The target is a CFEM domain-containing extracellular membrane protein from the Fusarium oxysporum species complex. Its site spans a helix and neighbouring strands, which face the first and third helices of a 71-residue minibinder.

Target sequence: MQFLSLLVLLAPVASSCGDNTYRCKNPDKSTAEEQAVTTKICSSLGNGYCYCNHRAEWFCDTFGEDINKFKRSCEDQGENWYWVDC

Starting binder: NNLDPGMSVAEYQQVTAYMFSIYDLATKENTPEVKALAIKALEKVRDEHKAKGYHKVAEFAEALIKLIRAD

Backbone model:
Amino acid sequence: MQFLSLLVLLAPVASSCGDNTYRCKNPDKSTAEEQAVTTKICSSLGNGYCYCNHRAEWFCDTFGEDINKFKRSCEDQGENWYWVDC
Amino acid sequence: NNLDPGMSVAEYQQVTAYMFSIYDLATKENTPEVKALAIKALEKVRDEHKAKGYHKVAEFAEALIKLIRAD
């Protein structure tokens, strides 16, 4: 119980997105669903998150092999899923 | 954008970073006990933000709960 509360107090502060930052999108899904899918994939890769100021949305900070893994994972979610960069 | 009316950008970033941390822990530890605790924490976020009218944050919390349950 308590360890989850303590971990939350130490949660990292958002950073601005730089190069190789991506998010999953689907025109038929809510922004909340897109964000949850992006979070699921980003978490599975062990990557960090960044806030894209000009899009006002959260992105996954990727590098190396994770760049293409993230992009493919977005597309693999199903029909009309794709990715955008910041 | 995902920002609820009346919610500051700093407040939004803080609560969503908190939710990312909960989700990351639930997938990393991936046990029924940790998943149940993560769901309870996310339900609290959902309910507290619904009560304030911050429905976009609440919808995100709910979406993460569904992902944890489906795992």

All structures and binding effects here are computed by a model rather than measured. Each round makes mutations in the binder and compares the result with the running best, initially the starting design.

Suppose someone claims that T27V gives a better predicted binder than the starting design. Do you agree? Agree, it is predicted to bind better. In the first helix, binder Thr27 hydrogen-bonds to target Ser43, whereas the similarly sized but nonpolar valine only grazes it. Binder Tyr18 also loses touch with target Val8. The contacts do not explain the gain, though the hydrogen bond appears dispensable. T27V is carried forward.

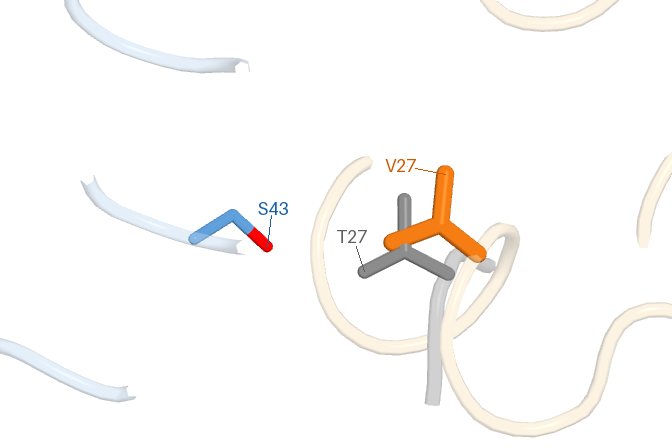
T27V beside target Ser43, with the old side chain gray, the new one orange and target residues blue. Only one of the repeated predictions is pictured each time, with dashes for its possible hydrogen bonds; the discussion ignores those that don't recur across predictions.

In brief, what is the expected effect of F20M+Y23L? It is expected to diminish binding greatly. In the first helix, Phe20 lies against target Thr39, Tyr49 and Trp58, and Tyr23 against target Thr39, Lys40 and Ser43. Methionine trades Thr39 for Gln35, and leucine keeps only Thr39. The binder shifts, and its Tyr12 and Gln13 leave target Trp58. Removing these broad rings together probably leaves the site poorly covered.

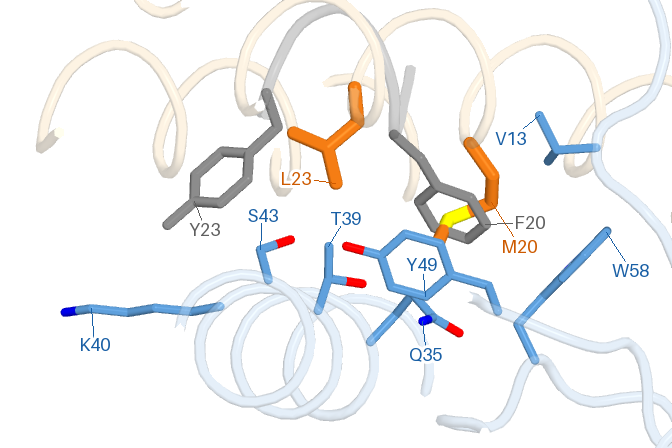
F20M+Y23L with target Gln35, Thr39, Lys40, Ser43, Tyr49 and Trp58.

What impact does F20M alone have on binding strength? Predicted strength decreases, though less than with the pair. Binder Met20 keeps target Tyr49 and Trp58 but misses Thr39. The binder again moves, and its Tyr12 and Gln13 come away from Trp58. In this setting, the flexible methionine may brace the target's helix and strands less well than the ring does.

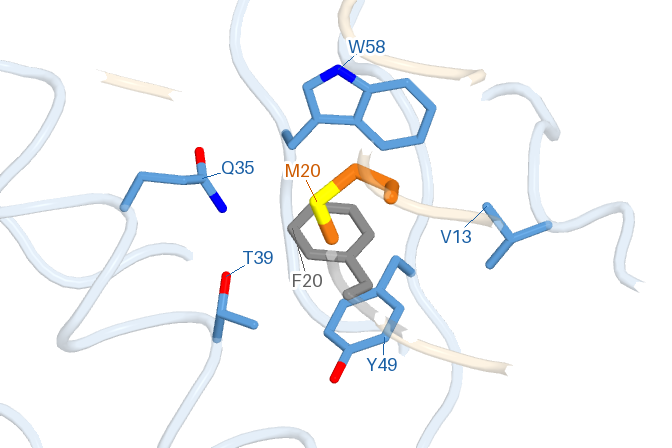
F20M near target Thr39, Tyr49 and Trp58.

What does D24Y+L64R do to affinity for the target? It sharply reduces predicted affinity, and the model cannot place the binder reliably. Beforehand, Asp24 in the first helix hydrogen-bonds to target Ser43 and Tyr49, while Leu64 in the third rests on target Ala36 and Thr39. A bulky ring could crowd the polar spot, or a charge could be poorly accommodated against the target helix. This round cannot separate the two.

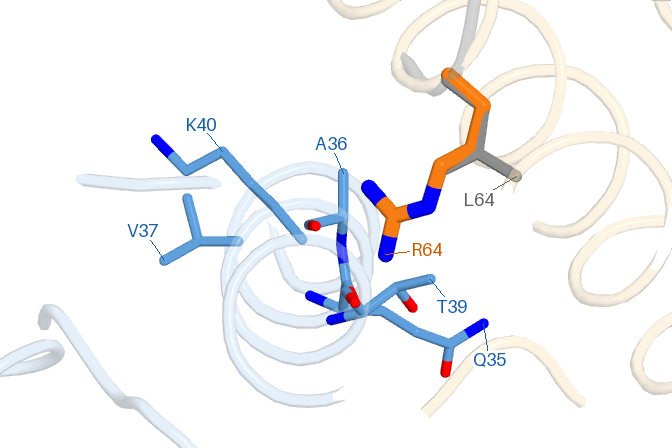
L64R, with the variant laid onto the earlier design's pose, near target Ala36, Thr39 and Lys40.

Q13R makes a better predicted binder than the running best: agree or disagree? Disagree; it is predicted to bind worse. Gln13, in the first helix, touches target Ala14, Tyr51 and Trp58. Arginine keeps the aromatic partners but loses Ala14. Its extra length and charge may fit here less well than a neutral amide.

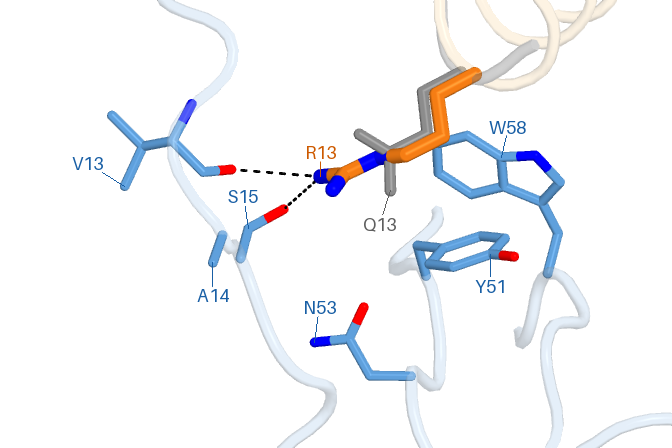
Q13R among target Ala14, Tyr51 and Trp58.

How is F20Y+K56V expected to affect binding? It should diminish binding greatly, and no dependable binding arrangement emerges. Tyrosine adds a hydroxyl where binder Phe20 nestles among target Thr39, Tyr49 and Trp58, and burying that group could be costly. In the third helix, Lys56 only brushes target Ala32, but valine is less suited to helices. Either mutation may be responsible.

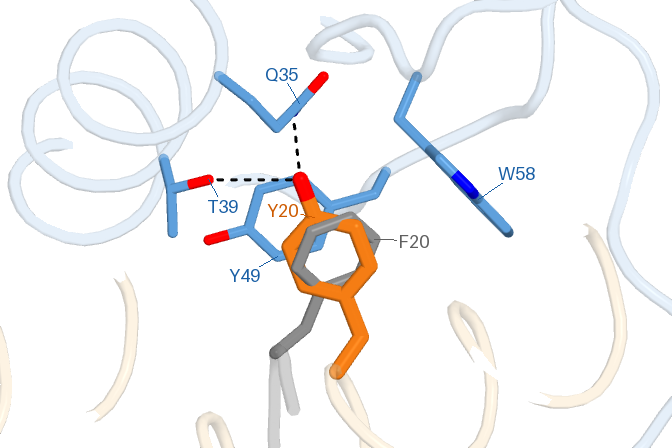
F20Y with target Gln35, Thr39, Tyr49 and Trp58.

Can you identify the impact of Q13A on binding strength? Modelled strength decreases steeply. Binder Ala13 still touches target Trp58 but no longer reaches Ala14 or Tyr51. Taken with the arginine result, this suggests that the position needs some reach, and that glutamine offers about the right amount.

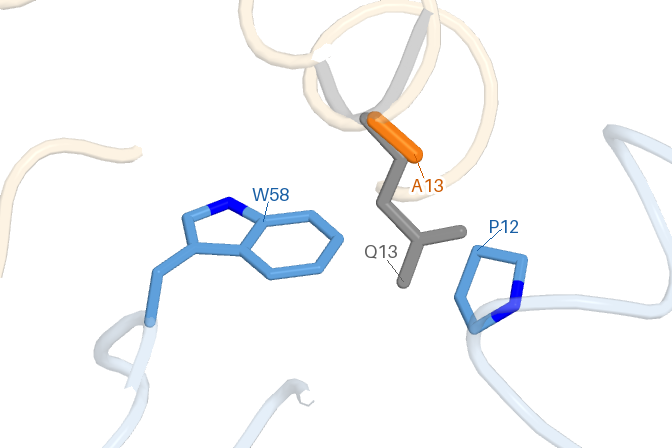
Q13A, with the old binder laid onto the new pose, near target Pro12 and Trp58.

And what does T16V+S21G do to affinity? It leaves predicted affinity about the same, so the running best stays. In the first helix, Val16 keeps threonine's contact with target Trp58 but cannot hydrogen-bond to it. Ser21 has no lasting partner, and glycine only skims target Val8, Leu9 and Ala11. Binder Gln13 leaves target Tyr51, but new hydrogen bonds may compensate, from binder Tyr12 to target Trp58 and between the backbones of binder Asn2 and target Ala56.

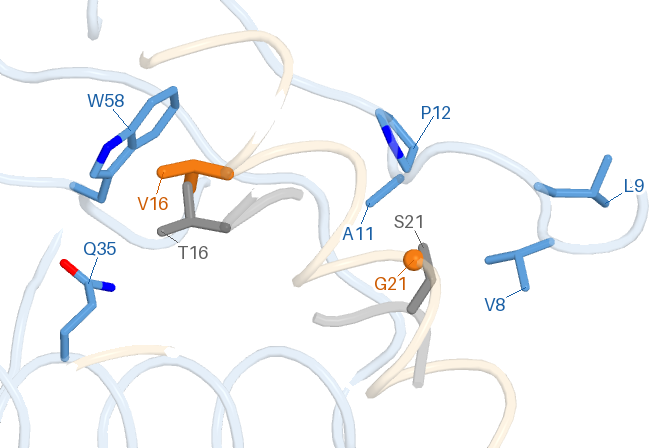
T16V+S21G with target Val8, Leu9, Ala11 and Trp58.

Would you agree that T16Y+F60H improves predicted binding? No, it is predicted to bind worse. Binder Tyr16 gives up the hydrogen bond to target Trp58 while touching it and Gln35. In the third helix, His60 meets target Gln35 and Ala36 just as phenylalanine does. New hydrogen bonds to target Ala56 and Glu57 do not rescue the design. Tyrosine's bulk or histidine's greater polarity may be the cost.

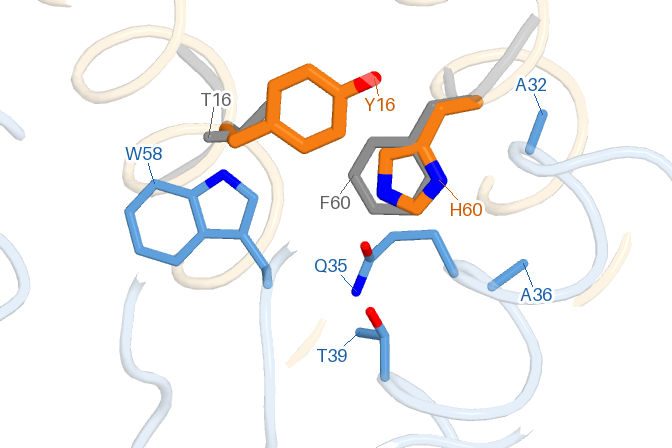
T16Y+F60H near target Gln35, Ala36 and Trp58.

What should we expect from L64I? It is expected to diminish binding. Like leucine, binder Ile64 contacts target Ala36 and Thr39. Elsewhere, binder Tyr18 regains target Val8, but binder Asp24 loses its hydrogen bond to target Tyr49. Isoleucine branches closer to the backbone, which may subtly alter how the helices sit together.

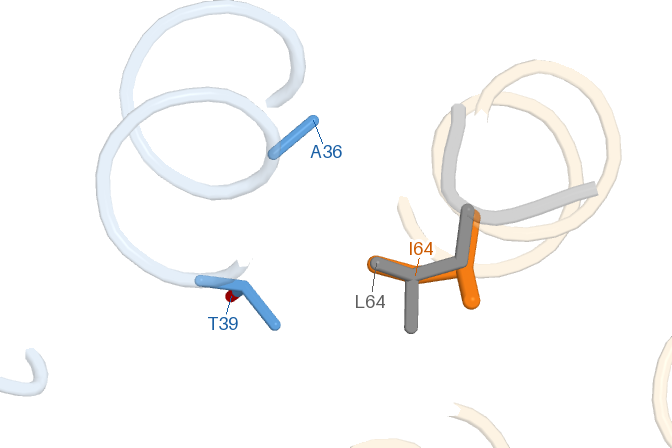
L64I against target Ala36 and Thr39.

How does binding strength respond to V9E? Predicted strength increases. Val9, early in the first helix, leans on target Tyr51. Glutamate preserves that contact and adds a hydrogen bond, the likely source of the gain, since a carboxylate pairs well with a tyrosine hydroxyl. V9E joins T27V in the running best.

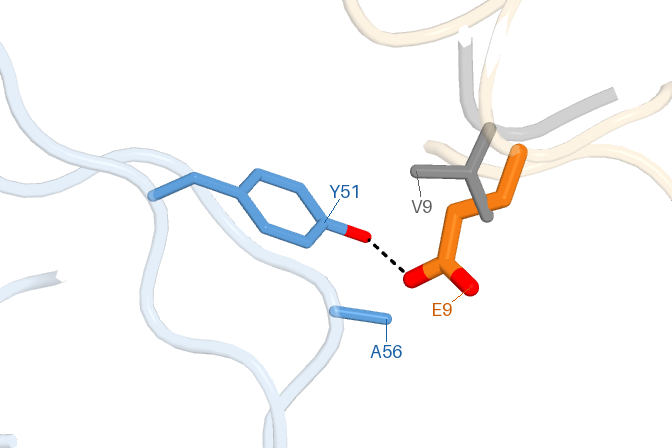
V9E with target Tyr51 and Ala56.

What does S21E do to affinity? It leaves modelled affinity essentially alone. In the current running best, binder Ser21 touches target Val8, while glutamate finds no consistent partner. That contact seems to contribute little, and the mutation is not kept.

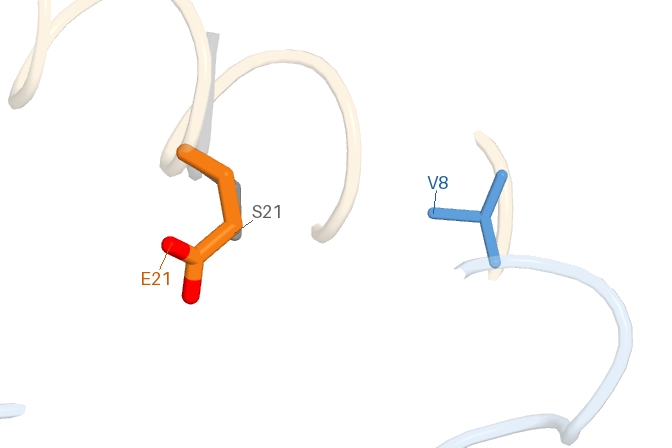
S21E near target Val8.

The claim is that A63M beats the running best in predicted binding. Agree or disagree? Disagree; it is predicted to bind far worse. Ala63, in the third helix, lightly touches target Ala32 and Ala36, and methionine extends to Gln35 and Ala36. Other nonpolar contacts appear, but the binder loses those of Tyr12 with target Trp58 and Tyr23 with target Lys40, along with Asp24's hydrogen bond to target Ser43. The long side chain may lever the first helix out of position.

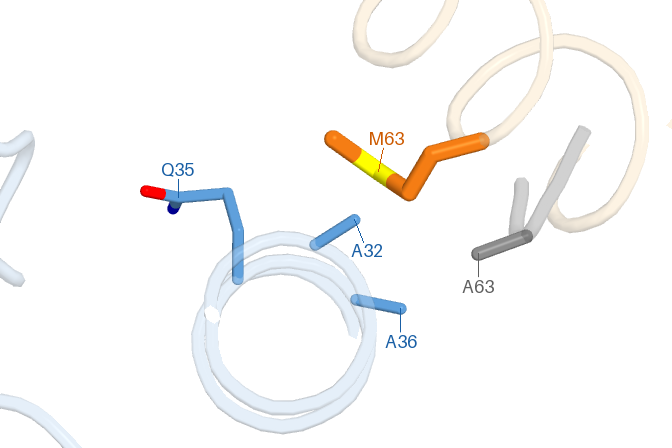
A63M against target Ala32, Gln35 and Ala36.

What is the expected effect of D24E+K56D? It is expected to diminish binding greatly. Binder Glu24 retains the hydrogen bonds to target Ser43 and Tyr49, while binder Asp56 drops lysine's faint contact with target Ala32. These contacts do not account for so large a fall. The longer acid might be strained, or the charge reversal at position 56 unfavorable near acidic target residues such as Glu57.

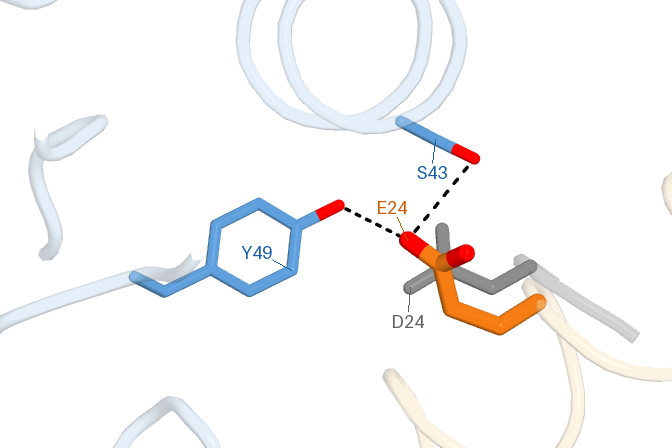
D24E with target Ser43 and Tyr49.

What impact does L37V+L67Q have on binding strength? Computed strength decreases. Position 37, in the binder's second helix, stays clear of the target with either residue. In the third helix, Gln67 keeps leucine's contacts with target Ala36 and Lys40 and adds a hydrogen bond to the Ala36 backbone. That bond may not repay the loss of a nonpolar side chain, or Val37 may weaken the binder's own fold.

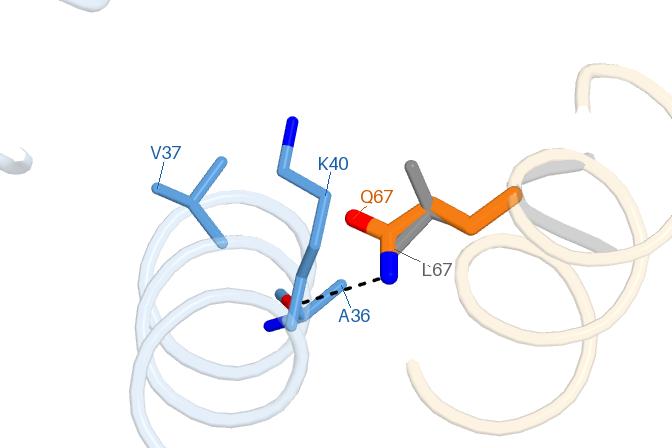
L67Q near target Ala36, Val37 and Lys40.

What does F20I+A63L do to affinity for the target? It raises predicted affinity. Binder Ile20 retains phenylalanine's partners, target Thr39, Tyr49 and Trp58, while binder Leu63 settles against target Ala32, Glu33 and Ala36. Binder Tyr12 leaves target Tyr51 and Trp58 to hydrogen-bond with Glu57, and binder Ala17 gains contact with Trp58. Leucine may fill space beside the target helix more neatly than methionine, but neither mutation can be credited alone. Both are carried forward.

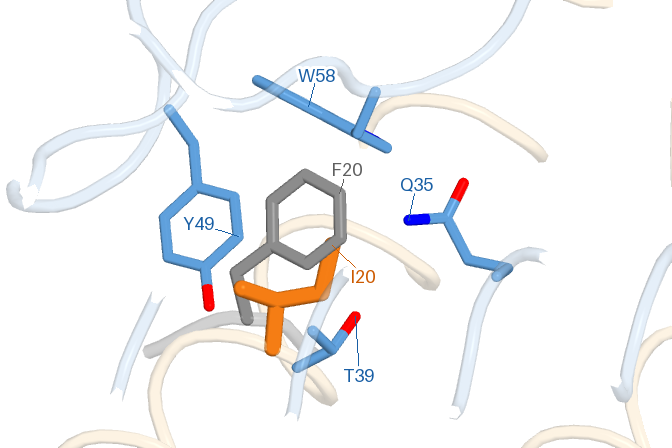
F20I among target Gln35, Thr39, Tyr49 and Trp58.

Do you agree that K44N gives a better predicted binder? Disagree; it is predicted to be about equal. In the binder's second helix, neither lysine nor asparagine engages the target consistently, which probably explains the indifference. The running best is unchanged.

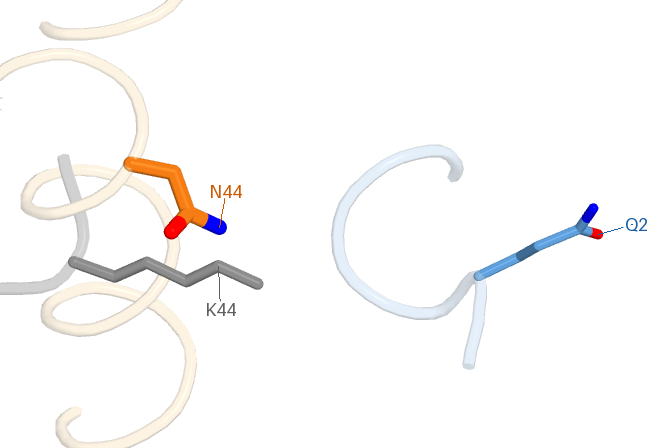
K44N with target Gln2.

What effect should I20M+F60I have on binding? It is expected to have little effect, and is not adopted. This time binder Met20 reaches target Thr39 as well as Tyr49 and Trp58, as isoleucine does. Binder Ile60 keeps target Gln35 and exchanges Ala36 for Ala32. Binder Lys56 gains a hydrogen bond to target Thr31 and a salt bridge with Glu57, possibly offsetting losses. Methionine's fit at position 20 seems to depend on its neighbours.

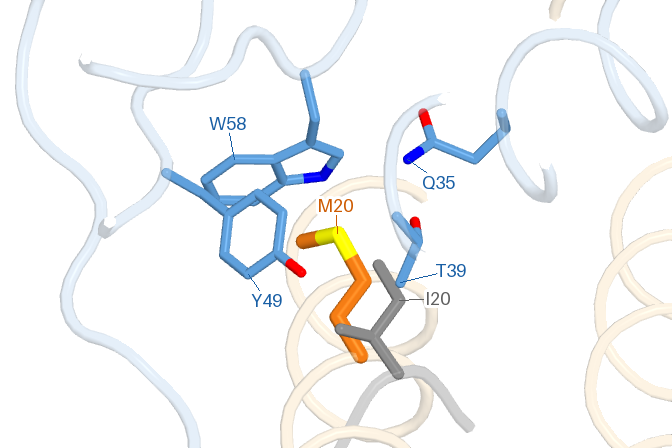
I20M among target Gln35, Thr39, Tyr49 and Trp58.

The overall best design carries V9E+F20I+T27V+A63L. It is predicted to bind far better than the starting design, with a confidently modelled interface.

Final binder: NNLDPGMSEAEYQQVTAYMISIYDLAVKENTPEVKALAIKALEKVRDEHKAKGYHKVAEFAELLIKLIRAD

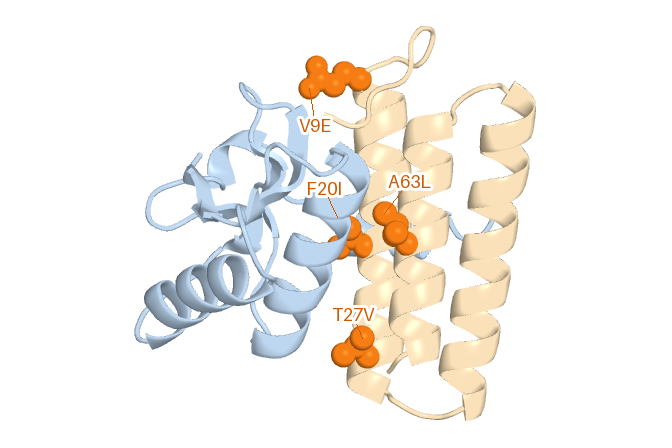
The whole final complex, with the target pale blue, the binder pale orange and side chains that differ from the start as orange spheres.

The predictions favor a binder that covers the target's helix and aromatic strands together. Central to this is a nonpolar side chain at binder position 20 that reaches target Thr39, Tyr49 and Trp58. Phenylalanine and isoleucine both do so, while methionine depends on context. Along the strands, the model prefers binder Glu9, hydrogen-bonded to target Tyr51, and Gln13 beside target Tyr51 and Trp58.

Against the target helix from Ala32 to Lys40, the predictions favor nonpolar binder residues, with Phe60, Leu63, Leu64 and Leu67 in the best design. Binder Tyr23 covers target Thr39, Lys40 and Ser43, and Asp24 supplies a hydrogen bond to Ser43, while position 27 does better with valine than threonine. Binder positions 21 and 44 tolerate the changes tried.

The single mutations argue against arginine or alanine at binder position 13, methionine at 63 and isoleucine at 64. With less certainty, since the evidence comes from pairs, the predictions also discourage polar or charged groups at 20, 60, 64 and 67, a smaller residue at 23, a larger one at 24, and replacing Lys56.